Engineer: An arginine on one of the target's helices sits between acidic side chains from both antibody chains. The target is a DUF1492 domain-containing protein from Megamonas, possibly a single domain of it, and the binder is an antibody Fv.

Target sequence: MRKDKENLEIAKRYLDSVREAKLNAIAIAYRVKELKTTSKKLIAVYQMESVGGNNKKMDISDYIVRIDEEVNKQLKAMQIYAKKEQEVKECIDNLEVEDKVKRVLSMRYLSFLKWADIASTCNYSLNHVYRLHVLGLNSVLIKIK

Starting design: VH: EVQLVESGGGLVQPGKSLKLSCEASGFTDDESEDHWVRQAPGRGLESVAYIEDYSSTIKYADAVKGRFTVSRDNAKNLLFLQMNILKSEDTAMYYCARTTPLNEYWGQGTMVTVSS VL: DIQMTQSPSSLPASLGDRVTINCQASQDIGSMLNWYQQKPGKAPKLLIYYANYLNDGVPSRFSGSGSGRDSSFTISSLESEDIGSYYCQQDKSMPSTFGPGTKLEIK

Predicted complex (target, then binder):
Amino acid sequence: MRKDKENLEIAKRYLDSVREAKLNAIAIAYRVKELKTTSKKLIAVYQMESVGGNNKKMDISDYIVRIDEEVNKQLKAMQIYAKKEQEVKECIDNLEVEDKVKRVLSMRYLSFLKWADIASTCNYSLNHVYRLHVLGLNSVLIKIK
Amino acid sequence: EVQLVESGGGLVQPGKSLKLSCEASGFTDDESEDHWVRQAPGRGLESVAYIEDYSSTIKYADAVKGRFTVSRDNAKNLLFLQMNILKSEDTAMYYCARTTPLNEYWGQGTMVTVSS
Amino acid sequence: DIQMTQSPSSLPASLGDRVTINCQASQDIGSMLNWYQQKPGKAPKLLIYYANYLNDGVPSRFSGSGSGRDSSFTISSLESEDIGSYYCQQDKSMPSTFGPGTKLEIK
Repeated sequence: MRKDKENLEIAKRYLDSVREAKLNAIAIAYRVKELKTTSKKLIAVYQMESVGGNNKKMDISDYIVRIDEEVNKQLKAMQIYAKKEQEVKECIDNLEVEDKVKRVLSMRYLSFLKWADIASTCNYSLNHVYRLHVLGLNSVLIKIK
Repeated sequence: EVQLVESGGGLVQPGKSLKLSCEASGFTDDESEDHWVRQAPGRGLESVAYIEDYSSTIKYADAVKGRFTVSRDNAKNLLFLQMNILKSEDTAMYYCARTTPLNEYWGQGTMVTVSS
Repeated sequence: DIQMTQSPSSLPASLGDRVTINCQASQDIGSMLNWYQQKPGKAPKLLIYYANYLNDGVPSRFSGSGSGRDSSFTISSLESEDIGSYYCQQDKSMPSTFGPGTKLEIK
């Protein structure tokens, strides 16, 4: 039965959930920043027109509601990321493997380093990093079953 | 299906050149490292060349330095070994191999014979 | 380059025997050592990586040990499908280097 590649991909996807949660939180933070920037522009225009006797109220209230909604999404996404990071960190810390294996996994999946940067930081060949990574993924797979 | 297929082997005279190709298919990983490994008839395995996908790190065995050049064409999923100034001792089965973060893969080899 | 040696060069054995192959490196390689099996007419197959970890799908009768300069590979009970050549390989320094091989044969 040849399921070794599929099994390692299951472990890899579990560990990658941290990066996915972080990217989602970052995307929402950018939307909040964009909405806040737009609302400041509209408020400035409204204040200038109110001095001249004009009112442009309707679009401002719509932006306030949208900002509140996106801020709530941002807070939830940040909580999901923090929970995922802690879960994966505890999983890696509790693996029954050498510390160098845990370091490779942490650098890849918690610190998001590229493979070449992990190799240079640890003073390992890239081949050796990949060997330690496979060892680590197999250990994770046993833990999460 | 993940596959490595070597080609370009054959009979060639000493002093001449030959270019081997390795076609990689079915790979989903962005990063890998590739090897050319040879085996003379009845003899053991000998690493020839090593190339990393992103870092462009390239290493050669002492026996082939200055004569062989390894390269990749990532757009075509091809690995190459340019073999110049071929000698009778270069007669071997040539394998390509790929190591990814998840697995190691080998081709079935292509035979190079250097003879008068 | 790191030089690798292997003993014995040829190993006749009977089914059910415990088989041990030794490997030495010219310098300290830690646990950065792998074991490969090659059957006649086939590409090499990785059995053991990082000195003593079984590659996925490799039977538990195979094992490896050692670190530094000296390593060994053991088959606890030889089976007919284990016929072939066995190579150690260091991957501490690229290009990696292989031992000269051990040809395992049934008596």

How does the binder meet that arginine?

Analyst: Every structure and outcome here is a model's prediction, not a laboratory measurement. With each chain numbered sequentially, the arginine is Arg131, and it forms salt bridges with heavy-chain Glu104 and light-chain Asp91. Nearby, the heavy chain covers the target's Trp115, Leu126, Asn127 and Tyr130, while light-chain tyrosines lie against its Leu132, Val134 and Leu135.

Engineer: What happens with heavy-chain T99N and light-chain D91E?

Analyst: This variant outperforms the start in silico and becomes the baseline. Heavy-chain Asn99, in CDR-H3, keeps the threonine's contact with the target's Tyr130 and adds a hydrogen bond to its Asn127. Light-chain Glu91, in CDR-L3, retains the Arg131 salt bridge and also hydrogen-bonds to Asn127. The longer polar side chains may reach that amide better, although heavy-chain Glu33 loses a hydrogen bond to it and light-chain Tyr36 loses one to Arg131. Neither substitution can be credited alone.

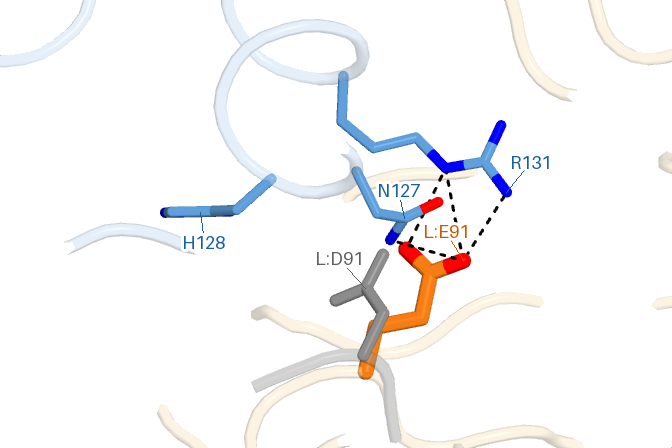
Light-chain D91E near Asn127, His128 and Arg131, with the old side chain gray, the new one orange and target residues blue. Throughout, dashed lines are the polar contacts of just the one model drawn; some don't hold up in repeat predictions, and the text doesn't count them.

Engineer: And heavy-chain T100V/P101F?

Analyst: Predicted binding is greatly reduced, and no reliable complex emerges. In the baseline's CDR-H3, Thr100 only grazes the target's Tyr130, but Pro101 rests against its Trp115 and Tyr130 and makes a backbone hydrogen bond to His133. Exchanging that compact, rigid ring for phenylalanine may disturb the loop.

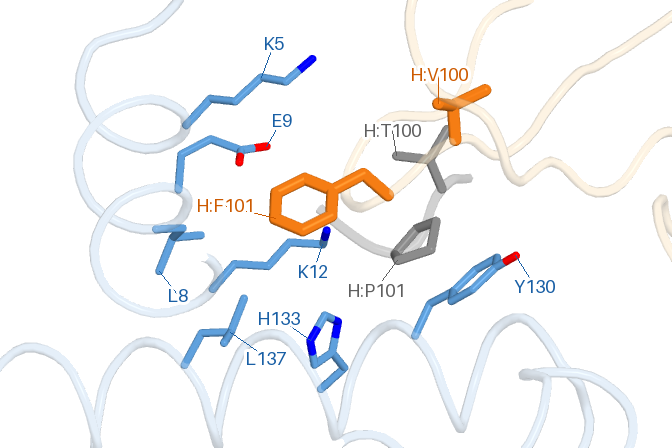
Heavy-chain T100V/P101F near the target's Lys12, Tyr130 and His133.

Engineer: How does heavy-chain N103P with light-chain M32F fare?

Analyst: It ranks far lower, with no trustworthy binding arrangement. Heavy-chain Asn103 hardly reaches the target's Lys5, while light-chain Met32, in CDR-L1, lies against His128. Proline could distort CDR-H3, or phenylalanine could crowd the histidine.

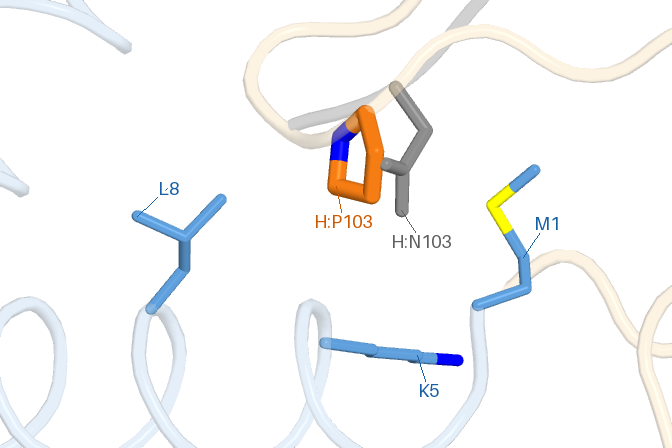
Heavy-chain N103P near the target's Met1, Lys5 and Leu8.

Engineer: What about heavy-chain S32E with light-chain E91R?

Analyst: The pair is predicted to be strongly deleterious, and the model cannot place the binder with confidence. Light-chain Arg91 puts a positive charge where glutamate pairs with the target's Arg131, so repulsion is plausible. Heavy-chain Ser32, in CDR-H1, only brushes Leu126 and Tyr130, but a larger, charged residue there may also contribute.

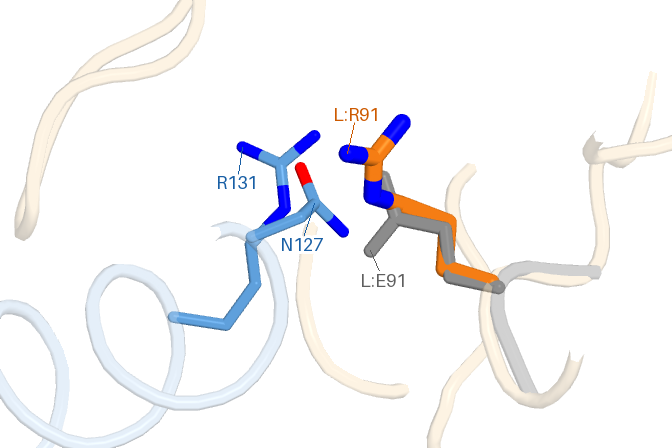
Light-chain E91R overlaid on the baseline pose, beside the target's Asn127 and Arg131.

Engineer: Heavy-chain N103Y with light-chain M32L?

Analyst: Predicted binding is essentially unchanged, so the baseline stays. Heavy-chain Tyr103 reaches the target's Lys5 and Leu8 and hydrogen-bonds to the Lys5 backbone, while light-chain Leu32 keeps the His128 contact. Those gains may be offset as heavy-chain Asn99 leaves Tyr130 and light-chain Tyr50 leaves His128.

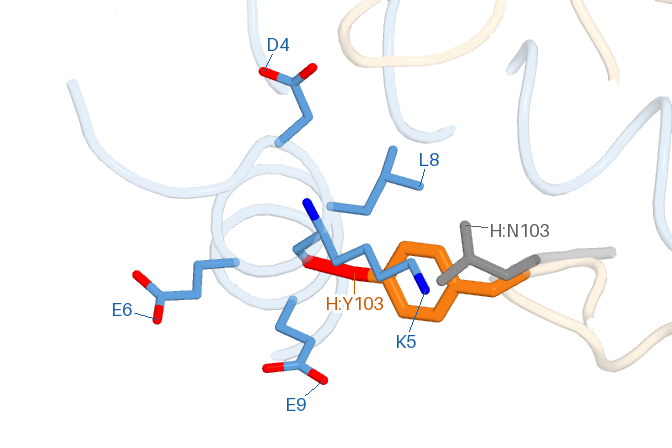
Heavy-chain N103Y near the target's Lys5, Leu8 and Glu9.

Engineer: What comes of heavy-chain N99H with light-chain Y49D?

Analyst: It underperforms by a wide margin in silico. Heavy-chain His99 still hydrogen-bonds to the target's Asn127 but loses Tyr130. Light-chain Tyr49, a framework residue, covers Val134 and Leu135 and hydrogen-bonds to Asn138, whereas aspartate trades these for salt bridges with Lys3 and Arg131. The new charge pairs may not repay the lost hydrophobic cover, and other contacts with Leu126 and His128 also disappear.

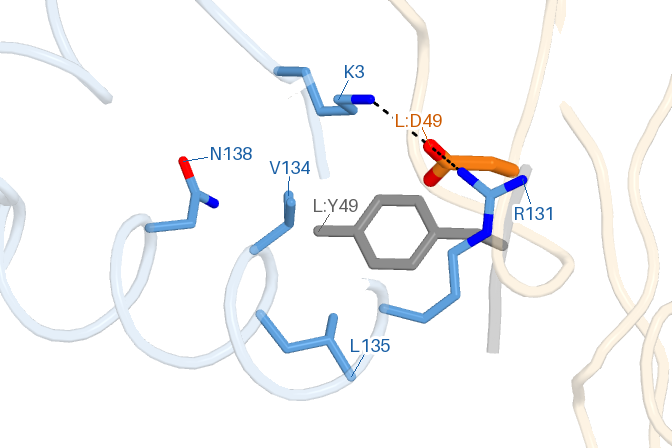
Light-chain Y49D among the target's Lys3, Arg131, Val134, Leu135 and Asn138.

Engineer: And heavy-chain N99W with light-chain D56Y?

Analyst: This one ranks lower. Light-chain Tyr56, in CDR-L2, stays against the target's Asp4 and removes a like-charge pairing, which ought to help. However, heavy-chain Trp99 rests on Asn127 without the hydrogen bond or the Tyr130 contact, and hydrogen bonds to Glu98 and the Leu126 backbone go too. Tryptophan may be too bulky for this polar spot.

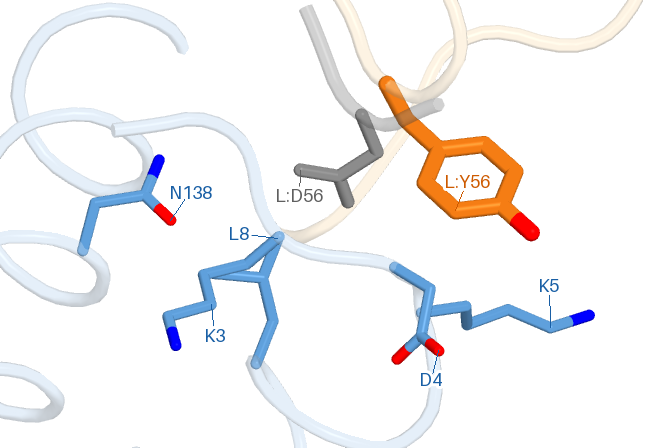
Light-chain D56Y near the target's Lys3, Asp4 and Lys5.

Engineer: How about heavy-chain E33D with light-chain Y50F?

Analyst: Predicted binding is reduced. In CDR-H1, the shorter Asp33 keeps the target's Leu126 but loses Asn127 and Tyr130. In CDR-L2, Phe50 lacks the hydroxyl for hydrogen bonding to Glu98, and it exchanges Leu132 and Leu135 for Lys100 and Tyr124 while keeping His128. New hydrogen bonds from heavy-chain His35 to Asn127 and light-chain Asn34 to Arg131 apparently fail to compensate.

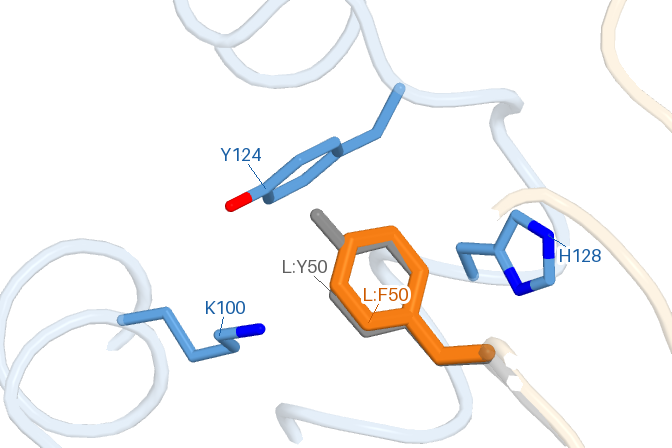
Light-chain Y50F near the target's Lys100, Tyr124 and His128, with the old binder overlaid on the new pose.

Engineer: What does heavy-chain T100W with light-chain Y49V do?

Analyst: It ranks far below the baseline and yields no dependable complex. Valine is hydrophobic, but is probably too short to replace light-chain Tyr49 over the target's Val134 and Leu135, and its side chain cannot hydrogen-bond to Asn138. Tryptophan also adds considerable bulk to CDR-H3, so either could be responsible.

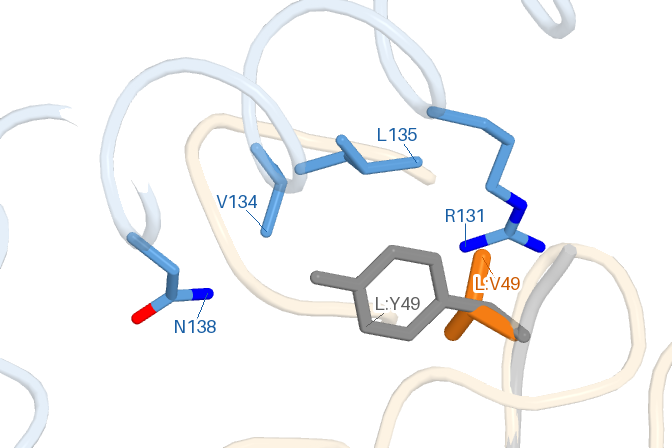
Light-chain Y49V overlaid on the baseline pose, near the target's Arg131, Val134, Leu135 and Asn138.

Engineer: And heavy-chain E33N with light-chain M32A?

Analyst: The pair is predicted to be beneficial and becomes the baseline. Heavy-chain Asn33 exchanges glutamate's packing on the target's Leu126, Asn127 and Tyr130 for a hydrogen bond to Asn127. Light-chain Ala32 still touches His128. Heavy-chain His35 gains a hydrogen bond to Asn127, and light-chain Glu91 a backbone one to Ser125, although heavy-chain Glu31 and Glu52 lose theirs to Tyr130 and Leu126. The smaller residues may let the binder settle around Asn127, but their separate effects are unknown.

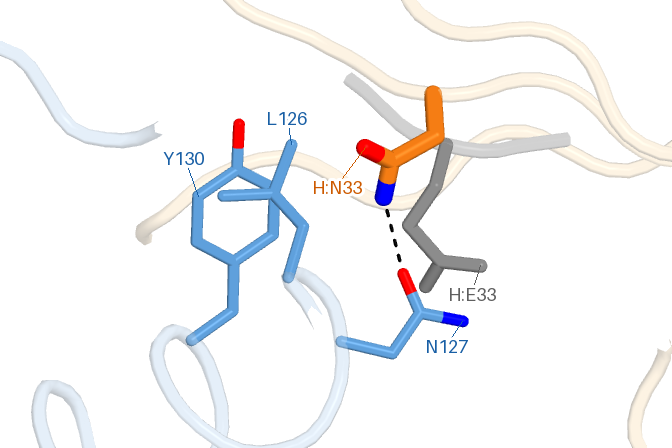
Heavy-chain E33N near the target's Leu126, Asn127 and Tyr130.

Engineer: What about heavy-chain E31D with light-chain M94D?

Analyst: Together they are predicted to be neutral. Heavy-chain Asp31, in CDR-H1, stays against the target's Trp115, adding a hydrogen bond to it and a salt bridge with Arg108. In CDR-L3, Asp94 gives up methionine's packing on Ser125 and Asn127 and merely skims Ser125. Gain and loss may cancel.

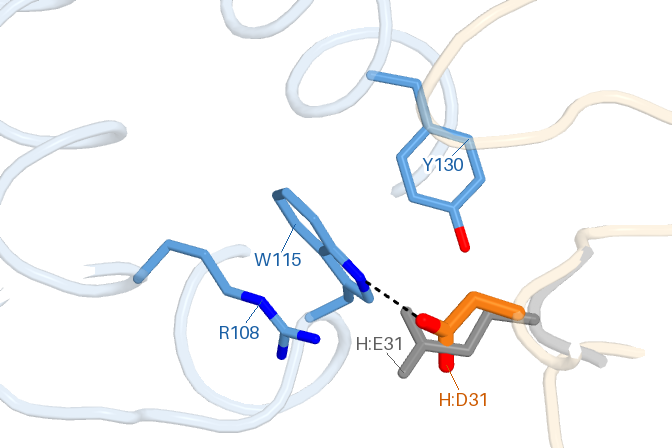
Heavy-chain E31D near the target's Arg108, Trp115 and Tyr130.

Engineer: Suppose heavy-chain E31D comes with light-chain S31K instead.

Analyst: It ranks level with the baseline. Here heavy-chain Asp31 simply rests on the target's Trp115, as glutamate does, so its Arg108 salt bridge is not consistent. In CDR-L1, Lys31 replaces a faint contact with His128 by a salt bridge with Glu98, which may be too exposed to water to add much.

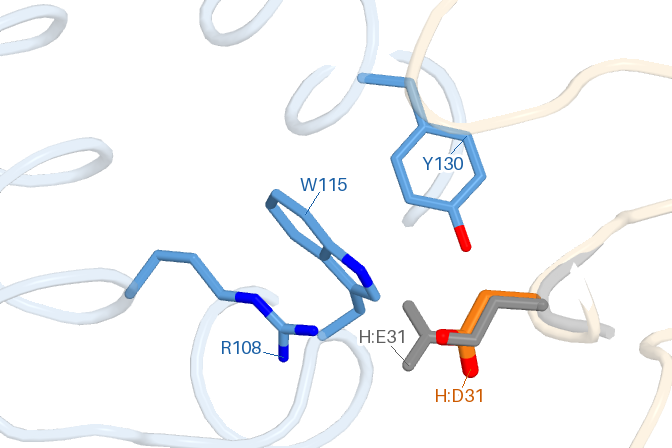
Heavy-chain E31D in this pairing, with the target's Arg108, Trp115 and Tyr130.

Engineer: And heavy-chain E31F/T100V?

Analyst: This variant underperforms in silico. Phe31 spreads over the target's Trp115, Ala116 and Leu126 and makes a backbone hydrogen bond to Tyr130, while Val100 grazes Tyr130 as threonine does. The contacts don't explain the decline. Since the complex survives with Val100, P101F looks the likelier cause of the earlier collapse.

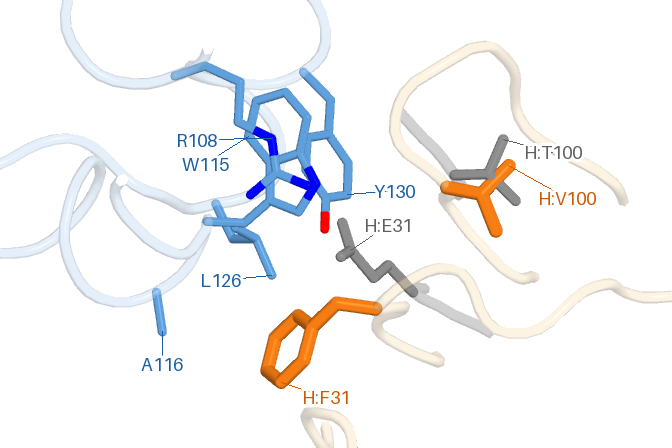
Heavy-chain E31F/T100V near the target's Trp115, Ala116, Leu126 and Tyr130.

Engineer: How does heavy-chain E52R with light-chain Y53T compare?

Analyst: Predicted binding stays about the same. In CDR-H2, Arg52 lies against the target's Leu126 as glutamate does, suggesting that the side chain's carbon stem matters more than its charge. In CDR-L2, Thr53 preserves tyrosine's contact with Leu135, although light-chain Tyr49 loses Val134.

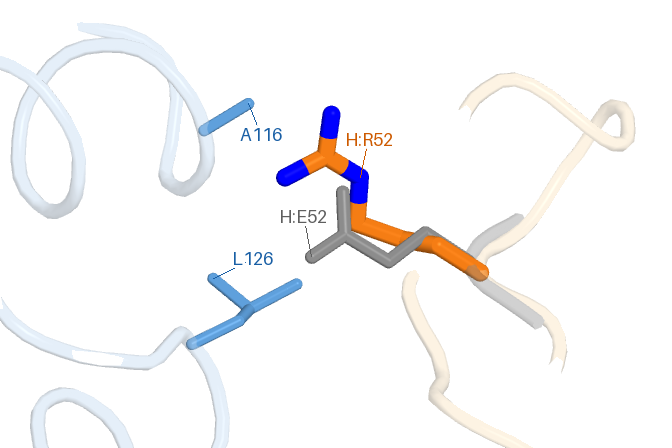
Heavy-chain E52R near the target's Ala116 and Leu126.

Engineer: And heavy-chain E52R with light-chain S31K?

Analyst: The effect is predicted to be neutral, and the baseline stands. Heavy-chain Arg52 again touches the target's Leu126, light-chain Lys31 again pairs with Glu98, and heavy-chain Glu31 regains a backbone hydrogen bond to Tyr130. Both substituted positions seem tolerant.

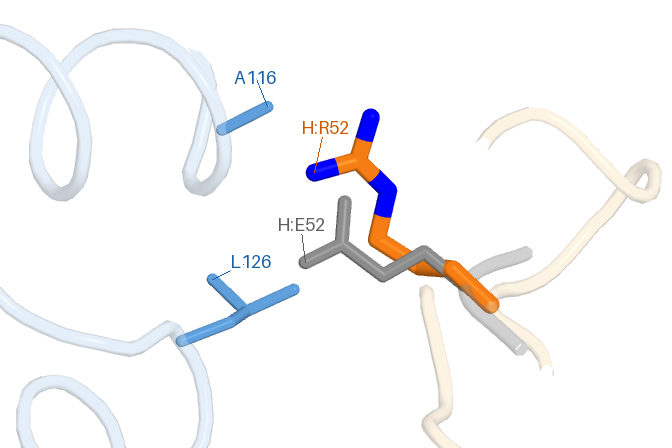
Heavy-chain E52R in this pairing, beside the target's Ala116 and Leu126.

Engineer: What happens with heavy-chain P101Y/L102M?

Analyst: It ranks much lower. Tyr101 keeps proline's contacts and adds packing on the target's Lys12 and His133. Met102 presses on Leu8, Glu9 and Leu137, which leucine only skims, while light-chain Tyr49 loses Leu135. The contacts hardly account for so large a drop, but both variants with an aromatic at heavy-chain position 101 fare badly, so proline may maintain the loop's shape.

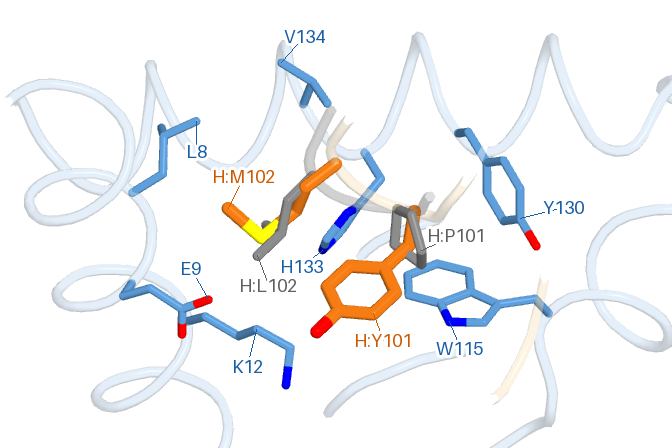
Heavy-chain P101Y/L102M near the target's Leu8, Glu9, Lys12, Trp115, Tyr130 and His133.

Engineer: Which design is best overall?

Analyst: The one carrying heavy-chain E33N/T99N and light-chain M32A/D91E. It ranks far higher than the start and has a confidently predicted interface.

Final design: VH: EVQLVESGGGLVQPGKSLKLSCEASGFTDDESNDHWVRQAPGRGLESVAYIEDYSSTIKYADAVKGRFTVSRDNAKNLLFLQMNILKSEDTAMYYCARNTPLNEYWGQGTMVTVSS VL: DIQMTQSPSSLPASLGDRVTINCQASQDIGSALNWYQQKPGKAPKLLIYYANYLNDGVPSRFSGSGSGRDSSFTISSLESEDIGSYYCQQEKSMPSTFGPGTKLEIK

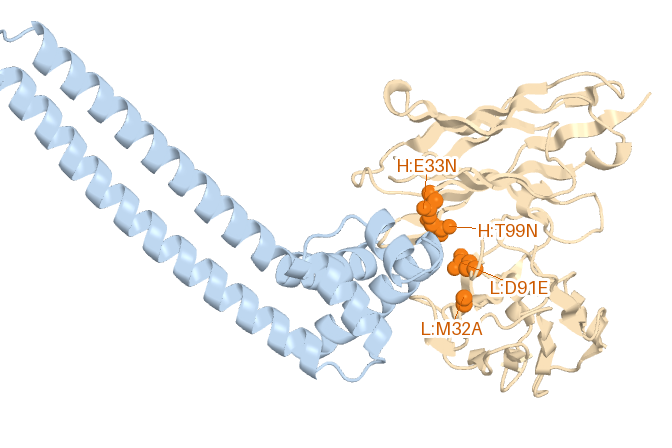
The final complex, with the target pale blue, the binder pale orange and side chains that differ from the start as orange spheres.

Engineer: So what does this target want from a binder?

Analyst: The predictions favor modestly sized polar side chains around the target's Asn127, supplied by heavy-chain Asn33, His35 and Asn99 and light-chain Glu91. They favor acids at light-chain 91 and heavy-chain 104 for Arg131, and heavy-chain Pro101 against Trp115 and Tyr130. Light-chain Tyr49 and Tyr50 cover the hydrophobic patch of Leu132, Val134 and Leu135, with Tyr50 also bonding to Glu98, and a small residue at light-chain 32 suffices beside His128.

Because the substitutions come in pairs, the cautions are inferences. The predictions disfavor a positive charge facing Arg131, bulky rings at heavy-chain 99 to 101, proline at heavy-chain 103, and replacement of light-chain Tyr49 or Tyr50. Extra salt bridges at the rim bring no predicted gain, so the priority is keeping the polar center and its hydrophobic flanks intact.